Side-chain replacements in a minibinder against a WXG100 protein

The target was a WXG100 family type VII secretion target from Lactobacillales.

Target sequence: MSKIEINGSELTSAIETATSMQKAIKDSLSKADKLQAKLKDCKWRGEAKQSFVAYFDLIHQYHQDFEKALNKQKKALKFLDEAIPDFDSLPAPTKVRNL

Starting binder: MDEEGLKRFAKFKNSTVGSRLKYYRKRLKRLIKLLKEAKKVFKKWKKDDDADDDDDDDEDAKEMFKEAFEDILTSFKKMLKLIDKVLVMND

Predicted structure:
């Protein structure tokens, strides 16, 4: 069998979804960066500001981690779509007979 | 690799995508929870500081923060909706 069907519509939708989410998280990170810069320049001071900044820093770190995970997933989806003919060339199969 | 080997490989990759999407959904729900907690801190600032201060710079900052909260929250909810769409199609 030269092709294994993994519901083509679902794979395409997942790739489009990953792309849309990459754009959304990137836009959100940009807004978080601008907010953090404004926080350095504004008159807001005290424990409430420090707590707010700490929460935003955590959210920023999770945004970056999530973006990296989405990039990995998008690559995995494209790998599945492109690499089925190349499965035997992957080191993991070294091959079935090498077991 | 024969036909059965290819089927097993494709099934493994497809289930991995679903598991990753469920993990991302869980991470997004945690991010939304953190944002709601940050919003509580922001509301506390408005109550405690506004009673004694009418500085215009503070009002601009408060409005900027409110807009940023709404934009980021909207982005997170959009991402949850996109993930749920894909999970329904994959399950």
């Amino acid at each position: 069998m030269s092709k294994i069907e993994i519901n083509g519509s679902e794979l395409t939708s997942a790739i489009e979804t990953a792309t849309s989410m990459q754009k959304a998280i990137k836009d959100s990170l940009s807004k978080a960066d601008k907010l953090q810069a404004k926080l350095k320049d504004c008159k807001w001071r005290g424990e409430a500001k420090q707590s707010f900044v700490a929460y935003f820093d955590l959210i920023h770190q999770y945004h970056q981690d999530f973006e990296k995970a989405l990039n990995k997933q998008k690559k995995a989806l494209k790998f599945l779509d492109e690499a089925i003919p190349d499965f035997d060339s992957l080191p993991a199969p070294t091959k079935v007979r090498n077991l | 690799m024969d036909e059965e080997g290819l089927k097993r490989f494709a099934k493994f990759k497809n289930s991995t995508v679903g598991s990753r999407l469920k993990y991302y959904r869980k991470r997004l729900k945690r991010l939304i929870k953190l944002l709601k907690e940050a919003k509580k801190v922001f509301k506390k600032w408005k109550k405690d500081d506004d009673a004694d201060d009418d500085d215009d710079d503070d009002e601009d900052a408060k409005e900027m923060f409110k807009e940023a909260f709404e934009d980021i929250l909207t982005s997170f909810k959009k991402m949850l909706k996109l993930i749920d769409k894909v999970l329904v199609m994959n399950d």

Every structure and every effect on binding described here is a computed prediction, presumably reasonable but never measured.

The first step made V17I, Y24E and R27Q in the starting binder, which served as the template, the best design so far. Val17 had touched the target's Leu77, and Arg27 had grazed its Tyr62 and Asp65. Tyr24 had lain against target Phe66, Ala69, Leu70 and Gln73, hydrogen bonding to Gln73 and the Ala69 backbone. Predicted binding came out flat, and the template stayed. In a shifted pose, Ile17 added target Ile6 and Ala76, Glu24 kept only Phe66 and Ala69, and Gln27 had no lasting partner. Gains and losses may have cancelled.

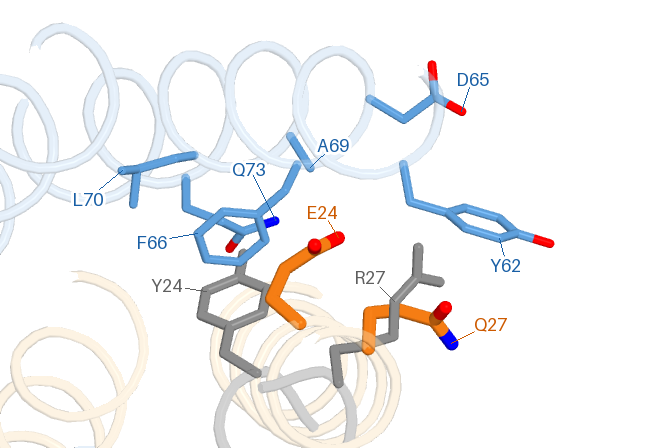
Y24E and R27Q near target Tyr62, Asp65, Phe66 and Gln73, with old side chains gray, new ones orange and target residues blue. Throughout, dashed lines are the polar contacts of just the one model drawn; the text goes by what most predictions agree on, which may be fewer bonds.

D48E lengthened an acidic side chain in the binder's first helix that had no regular contact with the target. The variant matched the template in modelled binding and was set aside. Its placement was uncertain, so no new contacts could be read.

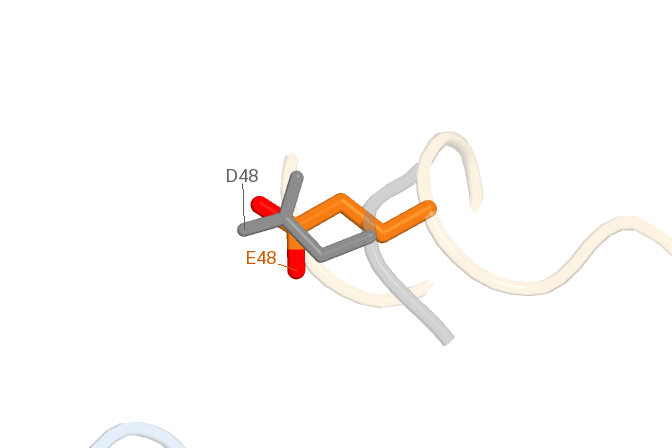
D48E, with the variant laid onto the earlier pose and no target residue near enough to draw.

A61P and F65Y altered the binder's second helix, where Ala61 had touched target Cys42 and Phe65 had met target Leu35, Leu39 and Trp44. The variant was predicted to be neither stronger nor weaker and was not kept. No reliable arrangement emerged to explain the result.

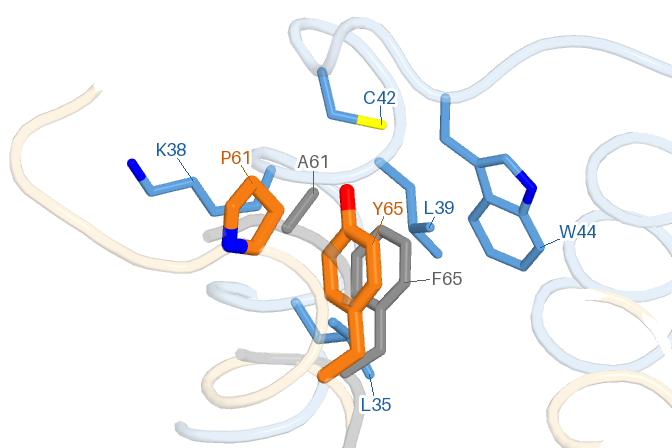
F65Y and A61P beside target Leu35, Leu39, Cys42 and Trp44.

F9Y and N90L changed opposite ends of the binder. Phe9 had brushed target Leu80 and Phe87, and Asn90 had just reached target Glu10. The expected effect was no change in binding, and the template stood. Neither new side chain held a contact, and binder Met64 lost target Leu35. The light contacts given up had perhaps contributed little.

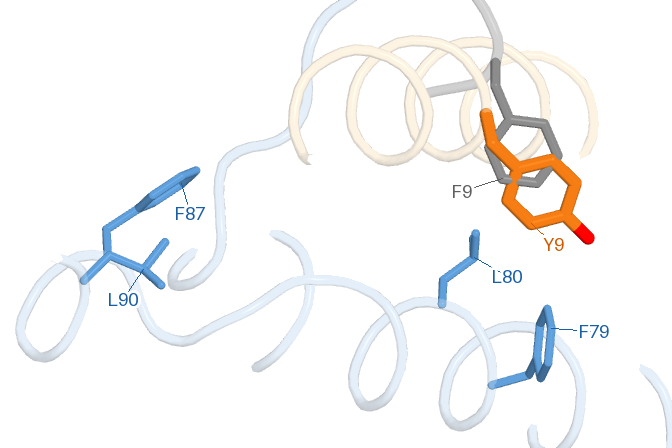
F9Y with target Phe79, Leu80, Phe87 and Leu90.

R20D and L21Y replaced neighbours at the target's Gln73, which Arg20 had rested on and Leu21 had only skimmed. Predicted binding went up, and the variant became the template. Asp20 stayed against Gln73, while Tyr21 hydrogen bonded to the backbone of target Ala14. A leucine side chain cannot make that bond, so it may have helped, but the two replacements were not tested apart.

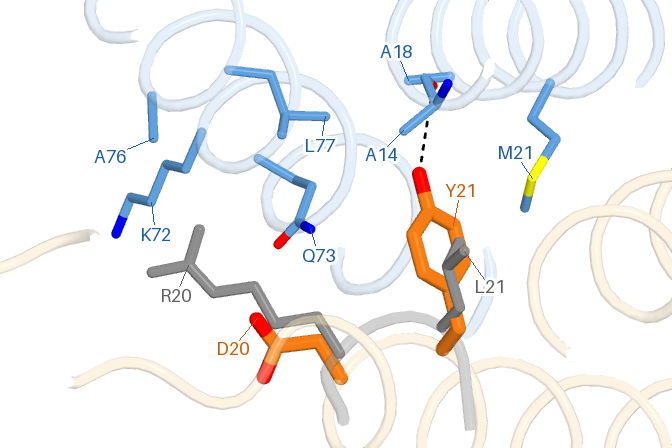
L21Y and R20D among target Ala14, Met21, Lys72, Gln73 and Leu77.

I83M replaced a binder isoleucine that had sat against target Met21. This binder underperformed the template in predicted binding and was dropped. It could not be placed with confidence, so contacts gave no explanation. Possibly the branched isoleucine fitted this spot better than a longer, more flexible chain.

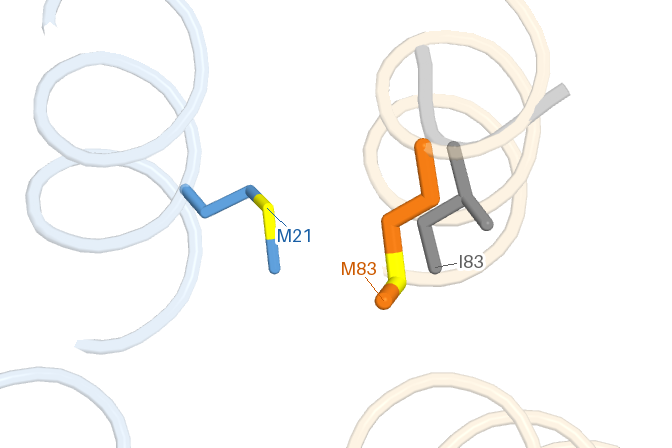
I83M next to target Met21.

The next step combined K13L, D20E and I72L. In the template, Lys13 had no stable partner, Asp20 touched target Gln73, and Ile72 lay on target Ser28 and Ala32. The variant was computed to be the weaker binder and was discarded. Its pose was unresolved, and the loss could not be assigned to any one replacement.

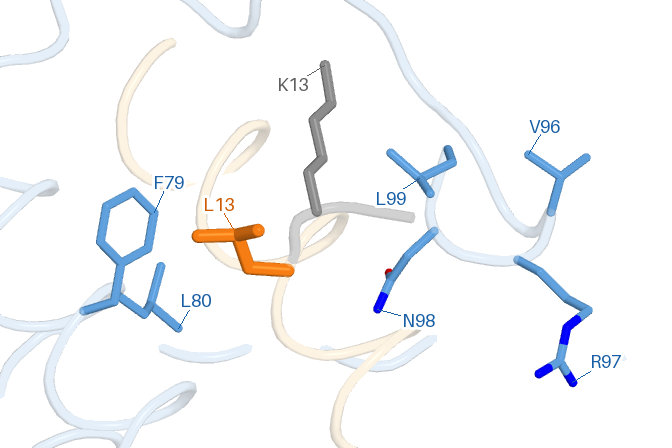
K13L near target Phe79, Leu80 and Val96 to Leu99.

L6F, F12T and K13R came together. Leu6 had touched target Phe87 and Phe12 had touched target Leu77 and Leu80, while Lys13 had been unengaged. Binding was expected to get neither stronger nor weaker, so none was retained. Phe6 kept Phe87, Thr12 fell out of contact, and Arg13 reached target Phe79 and Leu80. Binder Tyr24 also lost its bond to Gln73. The arginine's long chain may have made up for the missing ring.

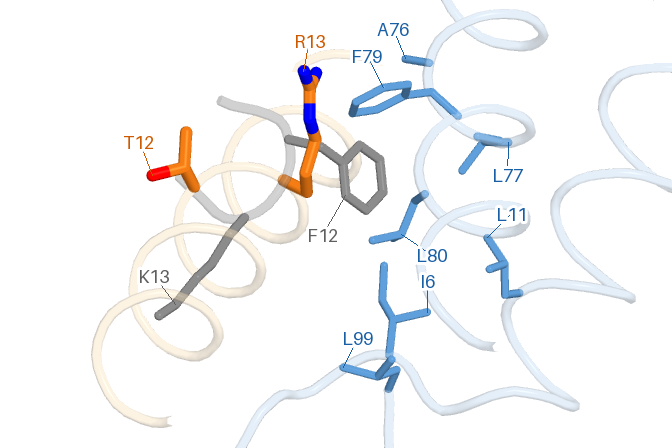
K13R and F12T with target Ile6, Leu77, Phe79 and Leu80.

M79F put a ring where the binder's methionine had nestled among target Met21, Ala24, Ile25 and Phe66. The prediction was that binding went down, and Met79 stayed. With no dependable pose, the reason remained a guess: a rigid ring may not fit a space that methionine can bend into.

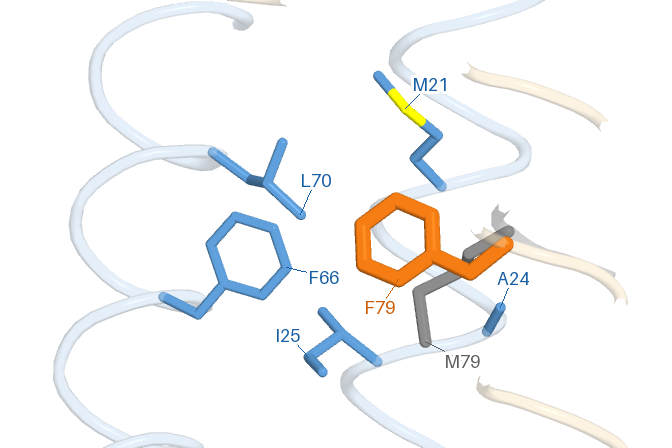
M79F among target Met21, Ala24, Ile25, Phe66 and Leu70.

F9L trimmed binder Phe9, which in this template lay on target Leu80 and Ile84. The variant equalled the template in modelled binding and was not adopted. Leu9 kept only Ile84. As with the earlier tyrosine, this suggested that little depended on having phenylalanine here.

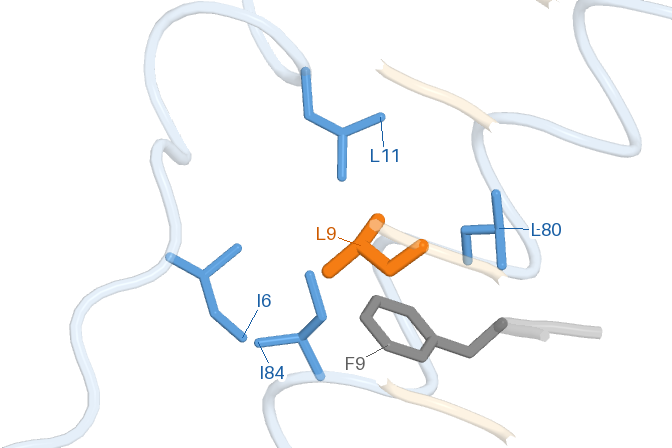
F9L near target Ile6, Leu11, Leu80 and Ile84, with the old binder laid onto the new pose.

Y24E returned, now with D49N and V86I. Tyr24 had still covered target Phe66, Ala69, Leu70 and Gln73 with its hydrogen bonds intact, Asp49 had lacked a steady partner, and Val86 had touched target Thr17. The variant was predicted to be the stronger binder and became the template.

Ile86 added target Ala14, Glu24 kept Phe66 and Ala69, and Asn49 stayed free. Elsewhere the binder gained contacts with target Glu5, Phe79 and Ile84, while its Phe12 left Leu80 and its Tyr21 lost the bond to Ala14. Since Y24E had earlier been part of a neutral set, the extra packing by Ile86 was a plausible contributor, though it was never isolated.

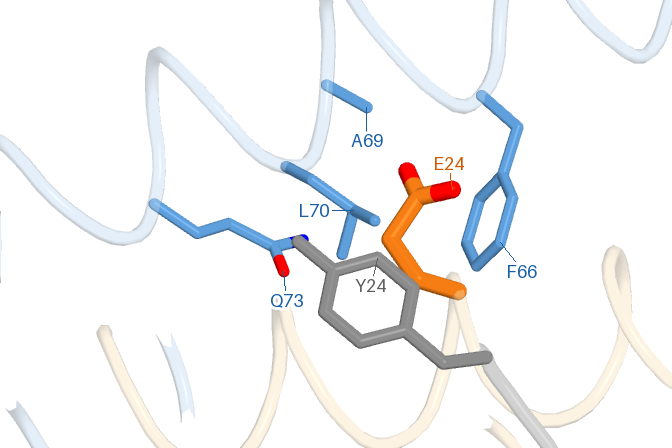
Y24E against target Phe66, Ala69, Leu70 and Gln73.

K11L, D20L, Y21E and F42Q all fell in the binder's first helix. Lys11 had grazed target Glu5, and Asp20 had touched target Gln73 and bonded to it through its own backbone. Tyr21 had lain on target Gln73 and Leu77, and Phe42 on target Trp44 and Phe52. The predicted effect was much weaker binding, and the set was rejected. No trustworthy pose remained. Swapping two packed aromatic rings for polar groups could have been costly, but the other replacements may have shared the blame.

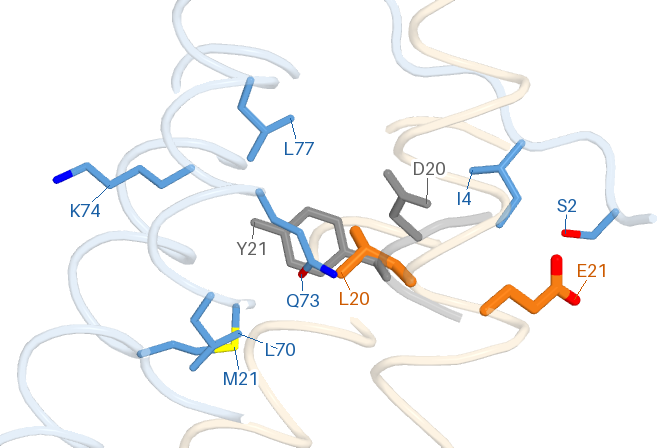
Y21E and D20L near target Leu70, Gln73, Lys74 and Leu77, with the variant laid onto the earlier pose.

S75T added a methyl group to a binder serine that had only brushed target Ala24 and Ser28. Computed binding was flat, and the template was unchanged. Thr75 settled against both residues, and the binder gained a salt bridge to target Lys43 and a contact with Ile25. However, binder Asn14 let go of target Glu5 and Ile6, and binder Met89 of target Glu10, which may have offset the gains.

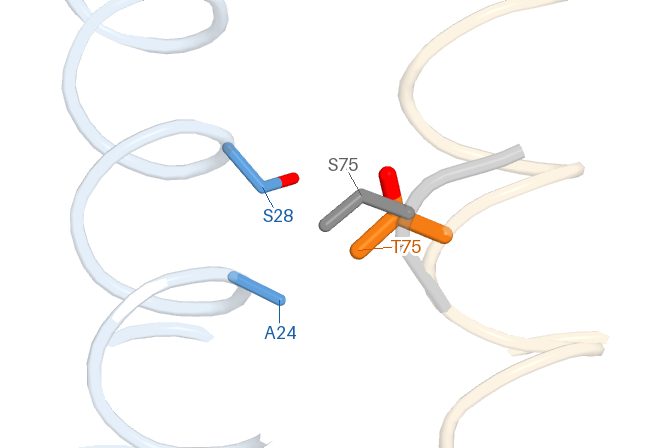
S75T beside target Ala24 and Ser28.

Y21Q, made alone, removed the binder ring that had rested on target Gln73 and Leu77. This binder fell short of the template in predicted binding, so Tyr21 stayed. Gln21 kept Gln73 but lost Leu77. Binder Asn14 also lost target Glu5 and Ile6, and binder Ile83 lost target Phe66. The ring probably offered a broad surface that glutamine could not, a reading consistent with the sets containing L21Y and Y21E.

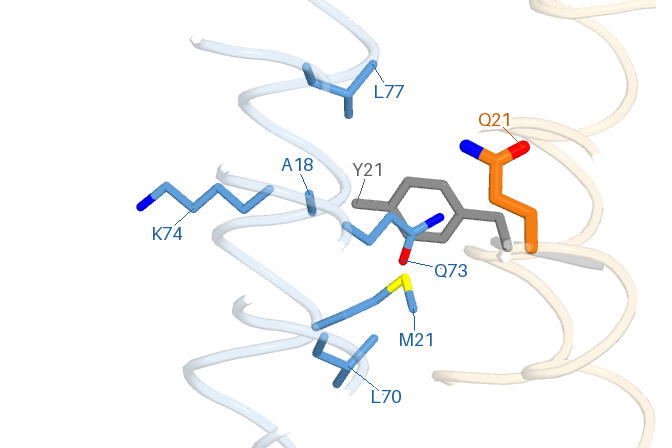
Y21Q with target Met21, Leu70, Gln73 and Leu77.

L82D put a charge where the binder's leucine had touched target Thr17, Ser20 and Met21. The variant was modelled as the stronger binder and became the template. Asp82 kept Thr17 and Met21, and binder Asn90 lost target Ile4. These contacts did not explain the gain, though aspartate may suit a partly exposed position better than leucine does.

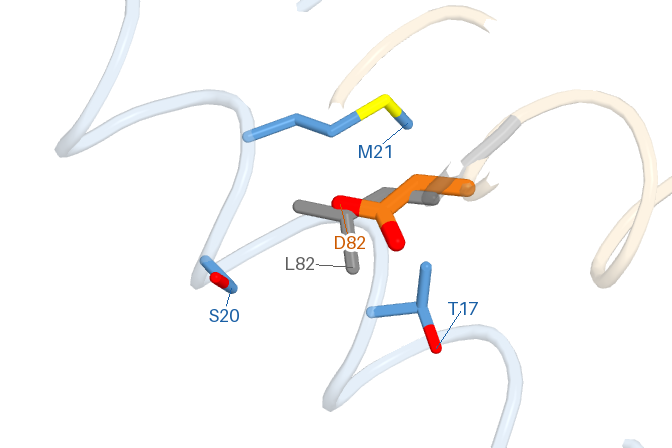
L82D beside target Thr17, Ser20 and Met21.

K7E, A10I, A61I and F76Y followed. Lys7 had held no contact, Ala10 had touched target Ile84, Ala61 had skimmed target Lys38 and Cys42, and Phe76 had lain on target His63. The expected effect on binding was neutral, and the set was left behind. Glu7 reached target Phe87, Ile10 met target Ile6, Ala83 and Phe87, Ile61 met target Cys42 and Trp44, and Tyr76 added a hydrogen bond to His63. Why these extra contacts brought no benefit was unclear.

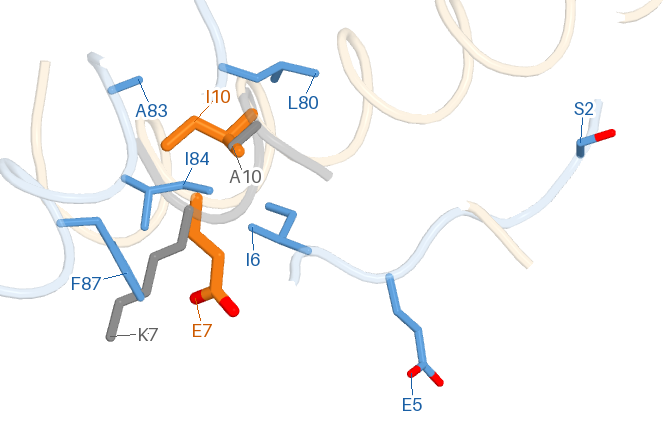
A10I and K7E near target Ile6, Ala83, Ile84 and Phe87.

Another step joined D48E, M64L, F65Y and S75T. Asp48 had been free, and Ser75 had grazed target Ala24. Met64 had touched target Lys34, Leu35 and Lys38, and Phe65 target Leu35, Leu39 and Trp44. Predicted binding rose, and all four entered the template.

Leu64 lay on target Leu35, Lys38 and Cys42, and Thr75 on Ala24, while Glu48 and Tyr65 had no persistent partner. Binder Phe69 gained target Leu35 and Phe56, and binder Ile72 also reached Phe56. This hydrophobic repacking may have been the cause. Only M64L had not already appeared in a neutral step, but the template had changed since, so it could not take sole credit.

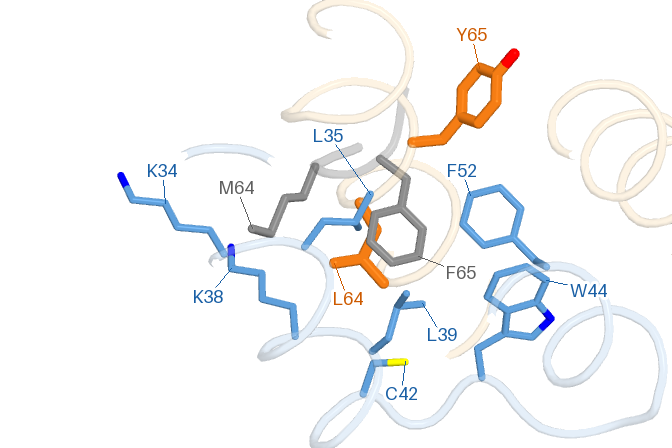
M64L and F65Y among target Leu35, Lys38, Leu39, Cys42 and Trp44.

A10I, D52N and A61I were then made together. Binder Ala10 and Asp52 had no settled contacts in this template, and Ala61 touched target Trp44. The variant outperformed the template in computed binding and replaced it. Ile10 met target Ile84, Ile61 met target Lys38 and Leu39, and Asn52 stayed free. Binder Asp60 formed a salt bridge with Lys38, and the binder gained contacts at target Phe79 and Leu80, although its Ala68 left Leu35. The isoleucines may have filled space that alanine left open, but both had been in a neutral set before, so any benefit seemed to depend on their surroundings.

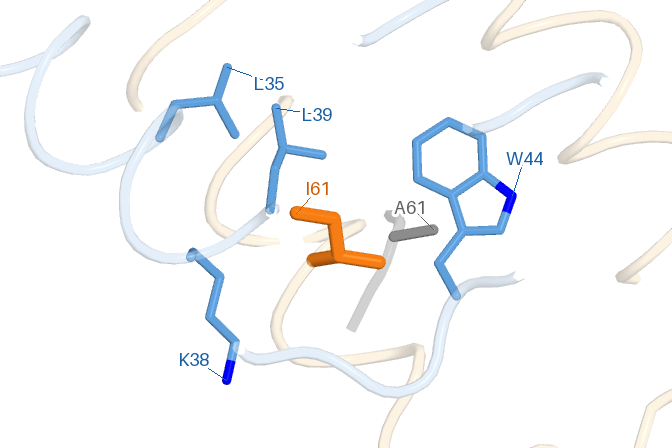
A61I with target Leu35, Lys38, Leu39 and Trp44.

That variant was the best overall and was predicted to bind far better than the starting design. It carried A10I, R20D, L21Y, Y24E, D48E, D49N, D52N, A61I, M64L, F65Y, S75T, L82D and V86I, and its interface was modelled with confidence.

Final binder: MDEEGLKRFIKFKNSTVGSDYKYERKRLKRLIKLLKEAKKVFKKWKKENDANDDDDDDEDIKELYKEAFEDILTTFKKMLKDIDKILVMND

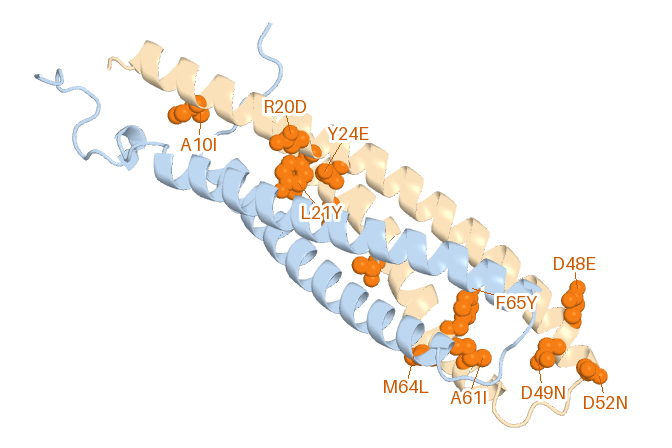
The whole final complex, with the target pale blue, the binder pale orange and side chains that differ from the start as orange spheres.

The predictions favored two binder helices presenting a long, mostly hydrophobic face. On the first, Val17 and Tyr21 covered target Leu77, Leu31 and Leu34 met target Ile59 and Tyr62, and Val41, Phe42 and Trp45 engaged the aromatic patch around target Trp44 and Phe52. On the second, Leu64 and Phe69 met target Leu35, Ile72 met target Ser28 and Ala32, and Met79 and Ile83 shared target Met21. Binder Asp60 and Asp71 paired with target Lys38 and Lys31.

Single replacements gave the firmest guidance: at binder position 21 the predictions preferred tyrosine to glutamine, at 79 flexible methionine to phenylalanine, at 83 branched isoleucine to methionine, and at 82 aspartate to leucine. Isoleucine at 10, 61 and 86 and leucine at 64 were favored only within groups, while positions 9, 24 and 48 tolerated the changes tried. The predictions argued against losing the ring at 21, reshaping the side chains at 79 and 83 and, less certainly, making 42 polar. Added contacts alone did not reliably improve predicted binding.